An aspartate set among isoleucine and leucine side chains marks the largely helical site on this target, the Paenibacillus flagellar operon protein TIGR03826.

Target sequence: MSVPQLMVANCPRCGKVFQKNLRNQCSDCSHSLDSILLSSLEFLRRNHRSTNEQLSAATGVTNEQLHVWIKEGKLVLSDYPNLYYSCTICAKPIRQQKLCPECAFRINRDIRELKERDHSFQTLRREKQKASVGGFQILERLSGV

Starting minibinder: SPYARFARYVAASLDTFREQNPDEGYDPRYVFYRIFRIAYEKYARELEGVDAEDMYRDYLRNQ

Every structure and binding outcome here is computed, not measured. The binder has 63 residues, so higher numbers, such as that of the aspartate, Asp110, belong to the target. Each candidate mutates the working design, the best binder so far.

## Position 17

What happens with Phe17 to Trp, where the binder's first helix rests against target Ile111 and Lys115? The mutation is predicted to be tolerated, without gain, and Phe stays. Trp keeps both contacts and reaches Phe121, but the extra ring surface apparently adds little.

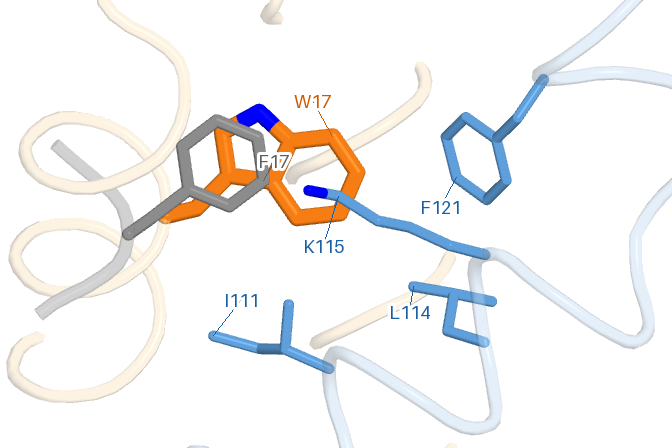
Phe17 to Trp, with the old side chain gray, the new one orange, and target Ile111, Leu114, Lys115 and Phe121 blue. Each close-up shows one of several predicted models, with close polar atoms joined by dashes; some don't hold up in repeat predictions, and the text doesn't count them.

## Positions 25 and 30

How does Gly25 to Pro fare with Tyr30 to Asn? Loop residue Gly25 has no steady partner, while Tyr30, in helix 2, hydrogen-bonds to target Asp118 and touches Phe121. The calculation disfavors the pair. Neither new residue engages the target, and binder Asn21 stops packing against Lys115. Lost contacts or a stiffer loop could be responsible.

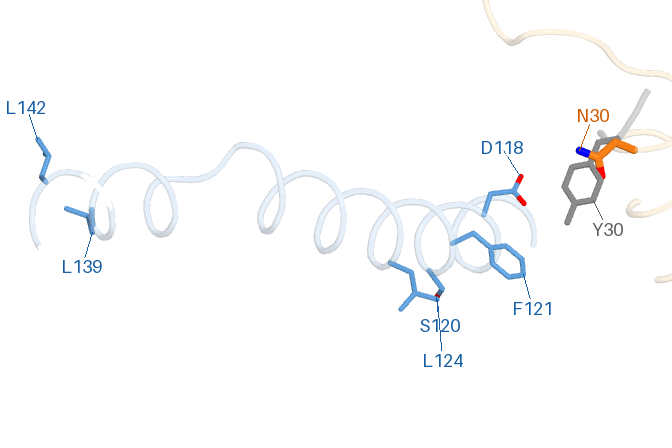
Tyr30 to Asn, near target Asp118 and Phe121.

## Positions 27 and 56

What follows from Asp27 to Pro with Tyr56 to Arg? Asp27, in the loop, makes no lasting contact, and Tyr56, in helix 3, grazes target Leu139. This candidate underperforms in silico. Neither replacement holds the target, and the binder shifts, parting Asn21 from Lys115 and Tyr30 from Phe121. The effect may be indirect, through the binder's shape.

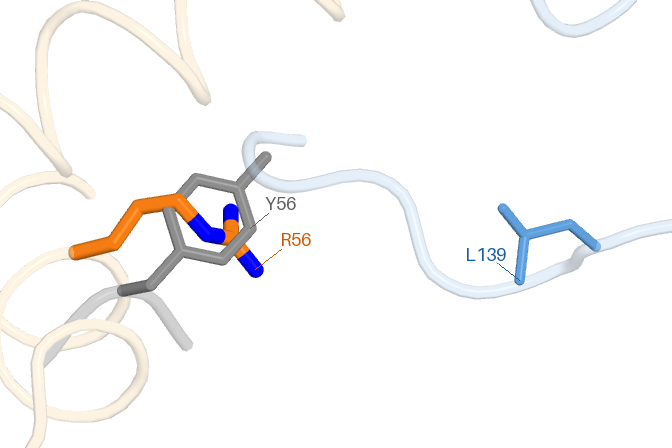
Tyr56 to Arg, with target Leu139.

## Positions 5 and 41

What about Arg5 to Asp with Glu41 to Asp? Arg5, in helix 1, brushes target Ile89, and Glu41, in helix 2, has no regular partner. Predicted affinity increases, and both mutations enter the working design. Neither Asp makes steady contact, though binder Phe17 gains Phe121 and Asn21 loses its packing on Lys115. These contacts do not clearly explain the gain.

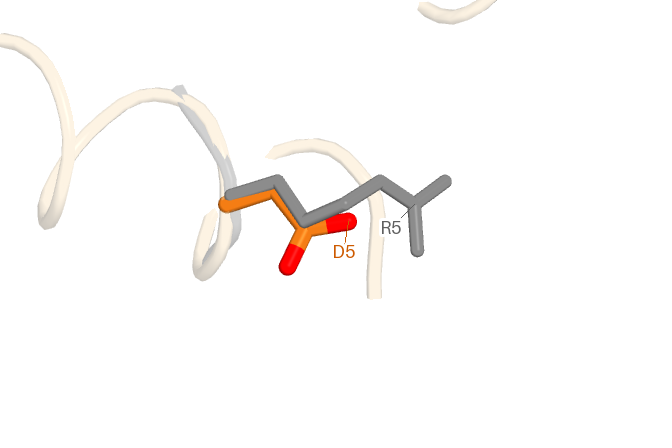
Arg5 to Asp, with the old binder laid onto the new pose and no target residue close enough to draw.

## Position 16

How does Thr16 to Ile suit a helix 1 position lying against target Ile107 and Ile111? It is predicted to weaken binding. Ile touches the same pair, while binder Tyr26 loses Leu124. Despite its greasy neighbors, this position may suit a side chain with a polar group.

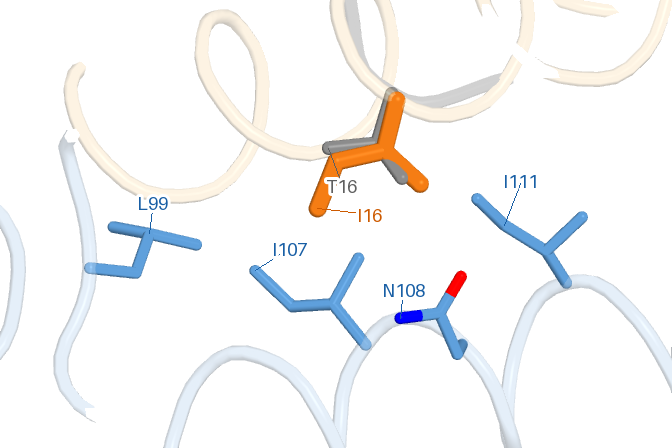
Thr16 to Ile, overlaid in the new pose near target Ile107, Asn108 and Ile111.

## Position 24

Does Glu24 to His matter, when this loop residue only skims target Lys128? Predicted affinity decreases. His finds no stable partner, and the binder moves, drawing Phe17 and Tyr26 off target Phe121. Removing the negative charge may alter how the loop sits.

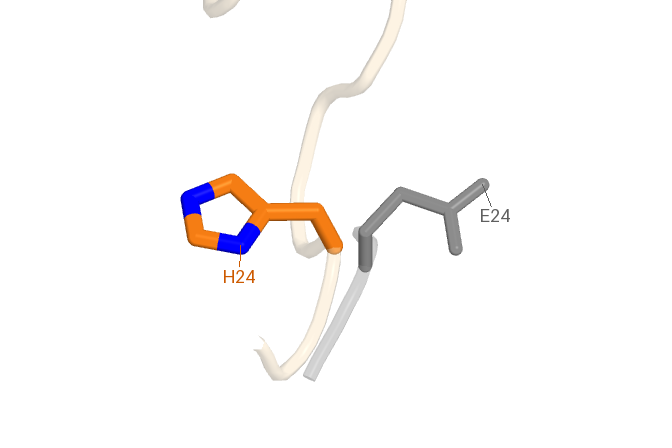
Glu24 to His, overlaid in the new pose, with no target residue near enough to draw.

## Position 9

What does Tyr9 to Phe do, where the helix 1 ring meets target Ile107 and its hydroxyl bonds to Asp110? It is predicted to be severely damaging. No reliable pose emerges, so new contacts cannot be read. The missing hydroxyl may help locate this particular working design on the target.

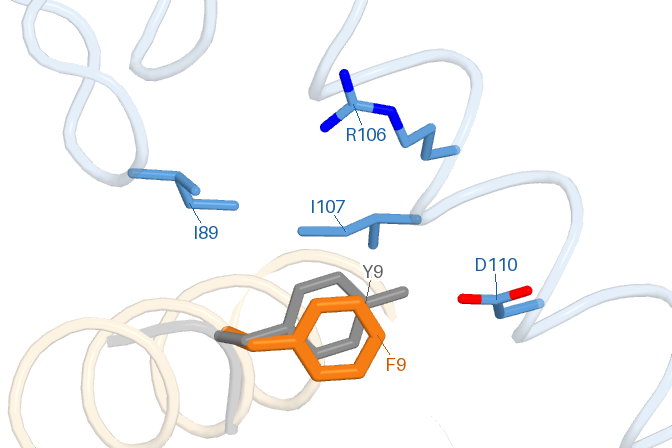
Tyr9 to Phe, laid onto the earlier pose beside target Ile89, Arg106, Ile107 and Asp110.

## Positions 35 and 48

What comes of Ile35 to Leu with Glu48 to Lys? Ile35, in helix 2, scarcely reaches target Leu114, and loop residue Glu48 has no steady contact. The pair is favored by the calculation and carried forward. Leu35 now settles against Leu114, while Lys48 stays unengaged. Branching farther from the backbone plausibly improves the hydrophobic fit, although neither mutation is tested alone.

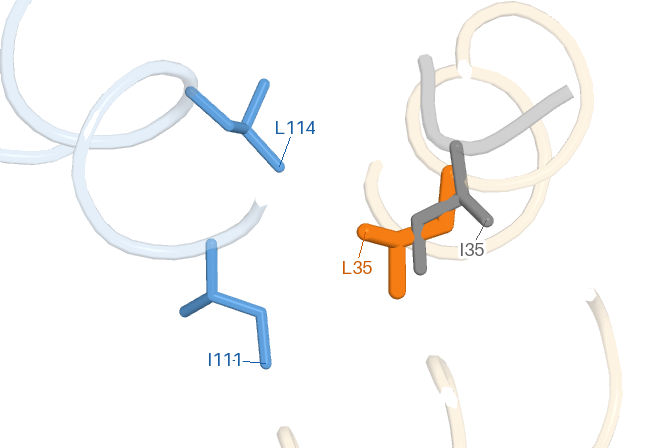
Ile35 to Leu, beside target Ile111 and Leu114.

## Positions 17 and 42

How does the binder respond to Phe17 to Gly with Lys42 to Asn? Phe17 lies against target Ile111 and Lys115, and Lys42, in helix 2, forms a salt bridge with Asp110 near the like-charged Arg109. Predicted affinity decreases sharply, and the binder cannot be placed with confidence. Losing the ring, losing the charge or loosening a helix with glycine could each contribute.

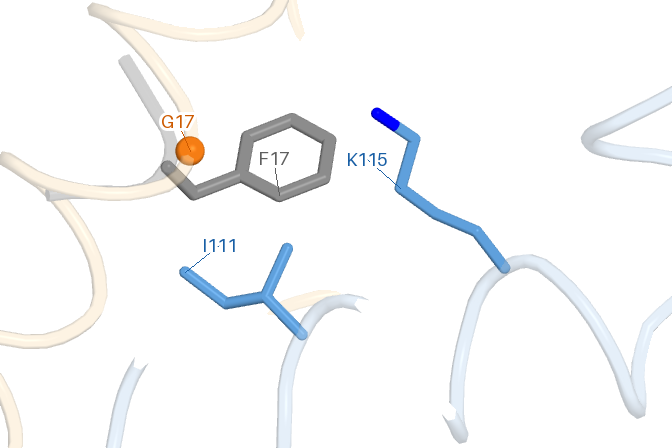
Phe17 to Gly, laid onto the earlier pose beside target Ile111 and Lys115.

## Positions 24 and 35

What results from Glu24 to Tyr with Leu35 to Tyr? Glu24 now makes a backbone hydrogen bond to target Lys128, and Leu35 contacts Leu114. The calculation strongly disfavors this candidate. Tyr24 only grazes Lys115 and Phe121, Tyr35 meets Ile111 and Leu114, and binder Val31 loses Phe121. Tyr35 may be too bulky or polar here, but the loop mutation could also be responsible.

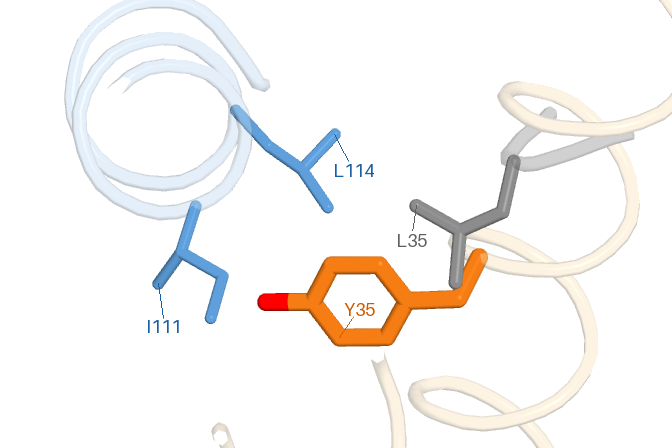
Leu35 to Tyr, beside target Ile111 and Leu114.

## Positions 26 and 28

Where does Tyr26 to Leu with Pro28 to Glu lead? Loop residue Tyr26 leans on target Phe121, while Pro28, opening helix 2, has no lasting partner. Predicted affinity is essentially unchanged, and neither mutation is kept. Leu26 touches Ser120, Phe121 and Leu124, and Glu28 remains free. Binder Ile38 gains Leu114, but Phe17 loses Lys115 and Val31 loses Phe121, so the changes may cancel.

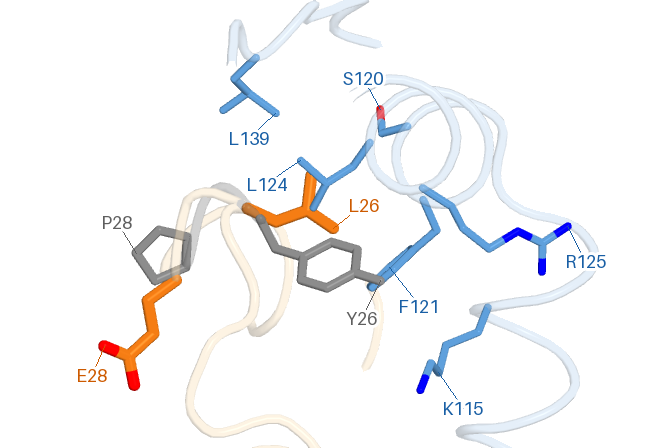
Tyr26 to Leu and Pro28 to Glu, near target Ser120, Phe121 and Leu124.

## Positions 16 and 30

What is the effect of Thr16 to Arg with Tyr30 to Phe? Thr16 contacts target Ile107 and Ile111, and Tyr30 hydrogen-bonds to Asp118. The pair is predicted to be tolerated, leaving the working design as it is. In a shifted pose, Arg16 keeps both isoleucines and bonds to Asn108, while Phe30 rests on Asp118 and Phe121. The new hydrogen bond may offset the lost one, or neither may matter much.

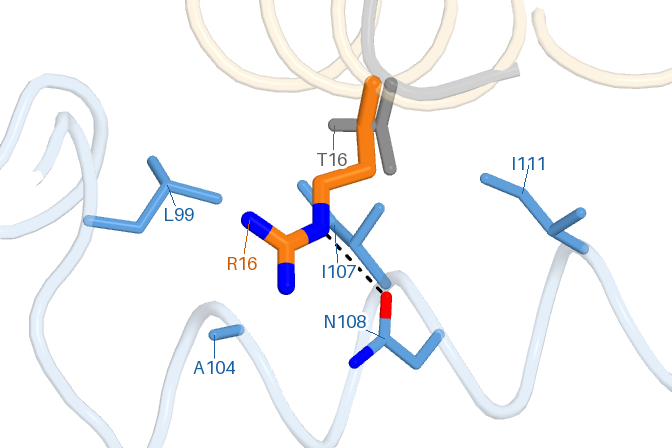
Thr16 to Arg, near target Ile107, Asn108 and Ile111.

## Positions 9 and 24

How does Tyr9 to Phe fare now, alongside Glu24 to Gln? Tyr9 touches target Ile89, Arg106 and Ile107 and bonds to Asp110, and Glu24 has its backbone bond to Lys128. The candidate performs about equally in silico and is not adopted. Phe9 keeps those neighbors, now simply packing against Asp110, and Gln24 disengages. The binder shifts, bringing Ser13 onto Ile107, Leu35 onto Ile111 and Phe17 from Lys115 to Leu114. Added packing may make the hydroxyl dispensable in this setting.

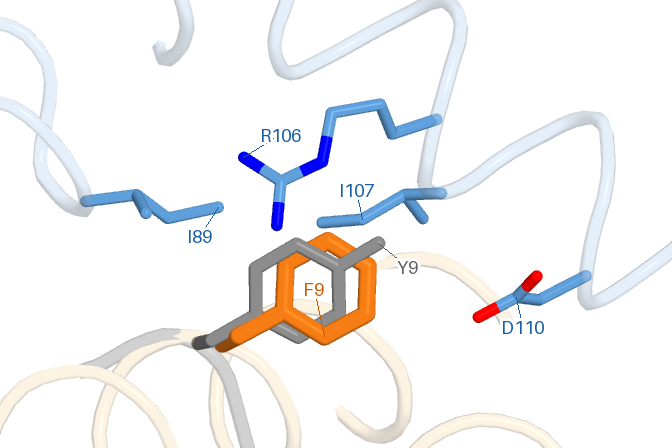
Tyr9 to Phe, among target Ile89, Arg106, Ile107 and Asp110.

## Positions 12 and 21

What happens with Ala12 to Lys and Asn21 to Gln? Ala12, in helix 1, sits against target Ile89, and loop residue Asn21 hydrogen-bonds to Lys115. Together they are predicted to weaken binding. Lys12 adds Leu99 and Ile107, and other contacts form nearby, while Gln21 touches Lys115 without the bond. That loss, or a charge among hydrophobic residues, may outweigh the additions.

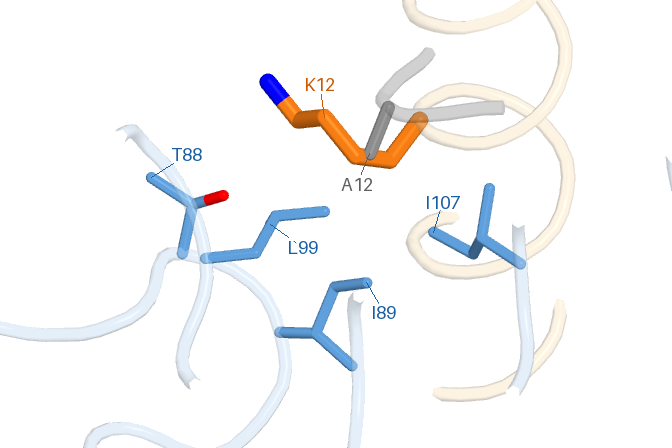
Ala12 to Lys, near target Thr88, Ile89, Leu99 and Ile107.

## Position 5

What does the reversal Asp5 to Arg do, given that Asp5 has no steady target contact? The calculation is indifferent, so Asp stays. Arg brushes Ile89, and binder Arg8 and Tyr9 gain hydrogen bonds to the target backbone. Position 5 seems permissive, hinting that Asp41 contributed to the earlier gain, though the background has since changed.

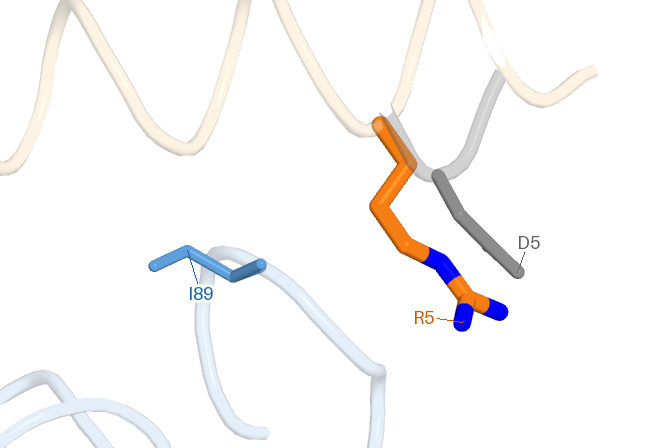
Asp5 to Arg, with target Ile89.

## Position 30

How does Tyr30 to Glu fare, replacing a ring that touches and hydrogen-bonds to target Asp118? It outperforms the working design in silico and is kept. Glu30 has no stable partner, but the binder repositions: Ser13 gains Ile107, Ile38 gains Glu113 and Leu114, and Tyr26 and Val31 leave Phe121. Repulsion from Asp118 may nudge it into a better fit along the target helix.

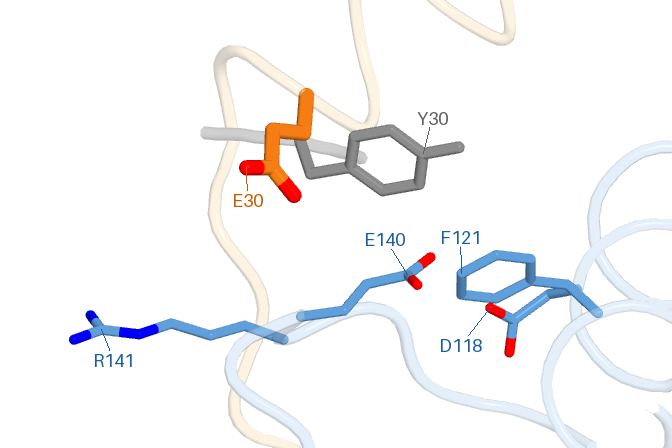
Tyr30 to Glu, with target Asp118, Phe121, Glu140 and Arg141.

## Position 24 again

What does Glu24 to Gln do alone, now that Glu24 lacks a regular partner? It is predicted to be tolerated but no better, and Glu remains. The pose shifts and Gln just reaches target Leu124, suggesting that the charge matters little in this arrangement.

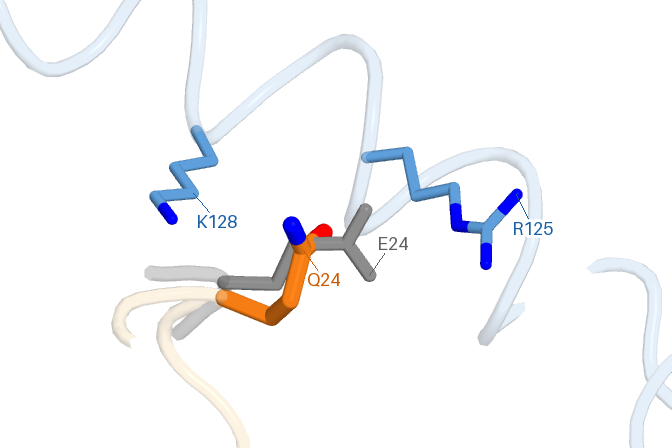
Glu24 to Gln, overlaid in the new pose with target Arg125 and Lys128.

## What the predictions favor

The best design is the Tyr30 to Glu candidate, which also carries Asp5, Leu35, Asp41 and Lys48. It far outperforms the start in silico, with a confidently predicted interface.

Its sequence: SPYADFARYVAASLDTFREQNPDEGYDPREVFYRLFRIAYDKYARELKGVDAEDMYRDYLRNQ

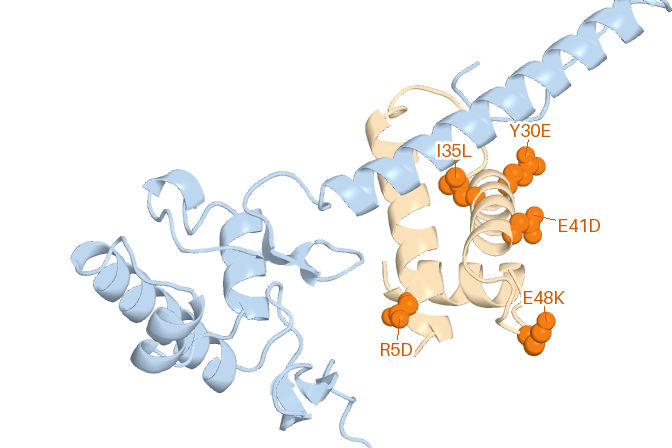
The final complex, with the target pale blue, the binder pale orange and side chains that differ from the start as orange spheres.

The predictions favor two binder helices covering the target's hydrophobic strip of Ile89, Ile107, Ile111 and Leu114. Helix 1 supplies aromatic rings at 9 and 17 and small side chains at 12, 13 and 16. Tyr is the safer choice at 9, where it bonds to Asp110 and the Arg106 backbone. Helix 2 supplies medium aliphatic side chains, Leu35 and Ile38.

Polar residues line the modelled rim. Binder Glu19 pairs with Lys98, Arg34 with Asp118, and Lys42 with Asp110 and Glu113, while Gln20 hydrogen-bonds to Asn108 and Tyr43 to Arg109. Glu is favored at 30 even without direct contact, and reaching target Phe121 appears optional.

The calculations argue against Ile at 16 and His at 24. With less certainty, because these mutations come in pairs, they also discourage stripping Phe17 and Lys42, placing Tyr at 35 or Lys at 12, and adding proline to the loop between helices 1 and 2.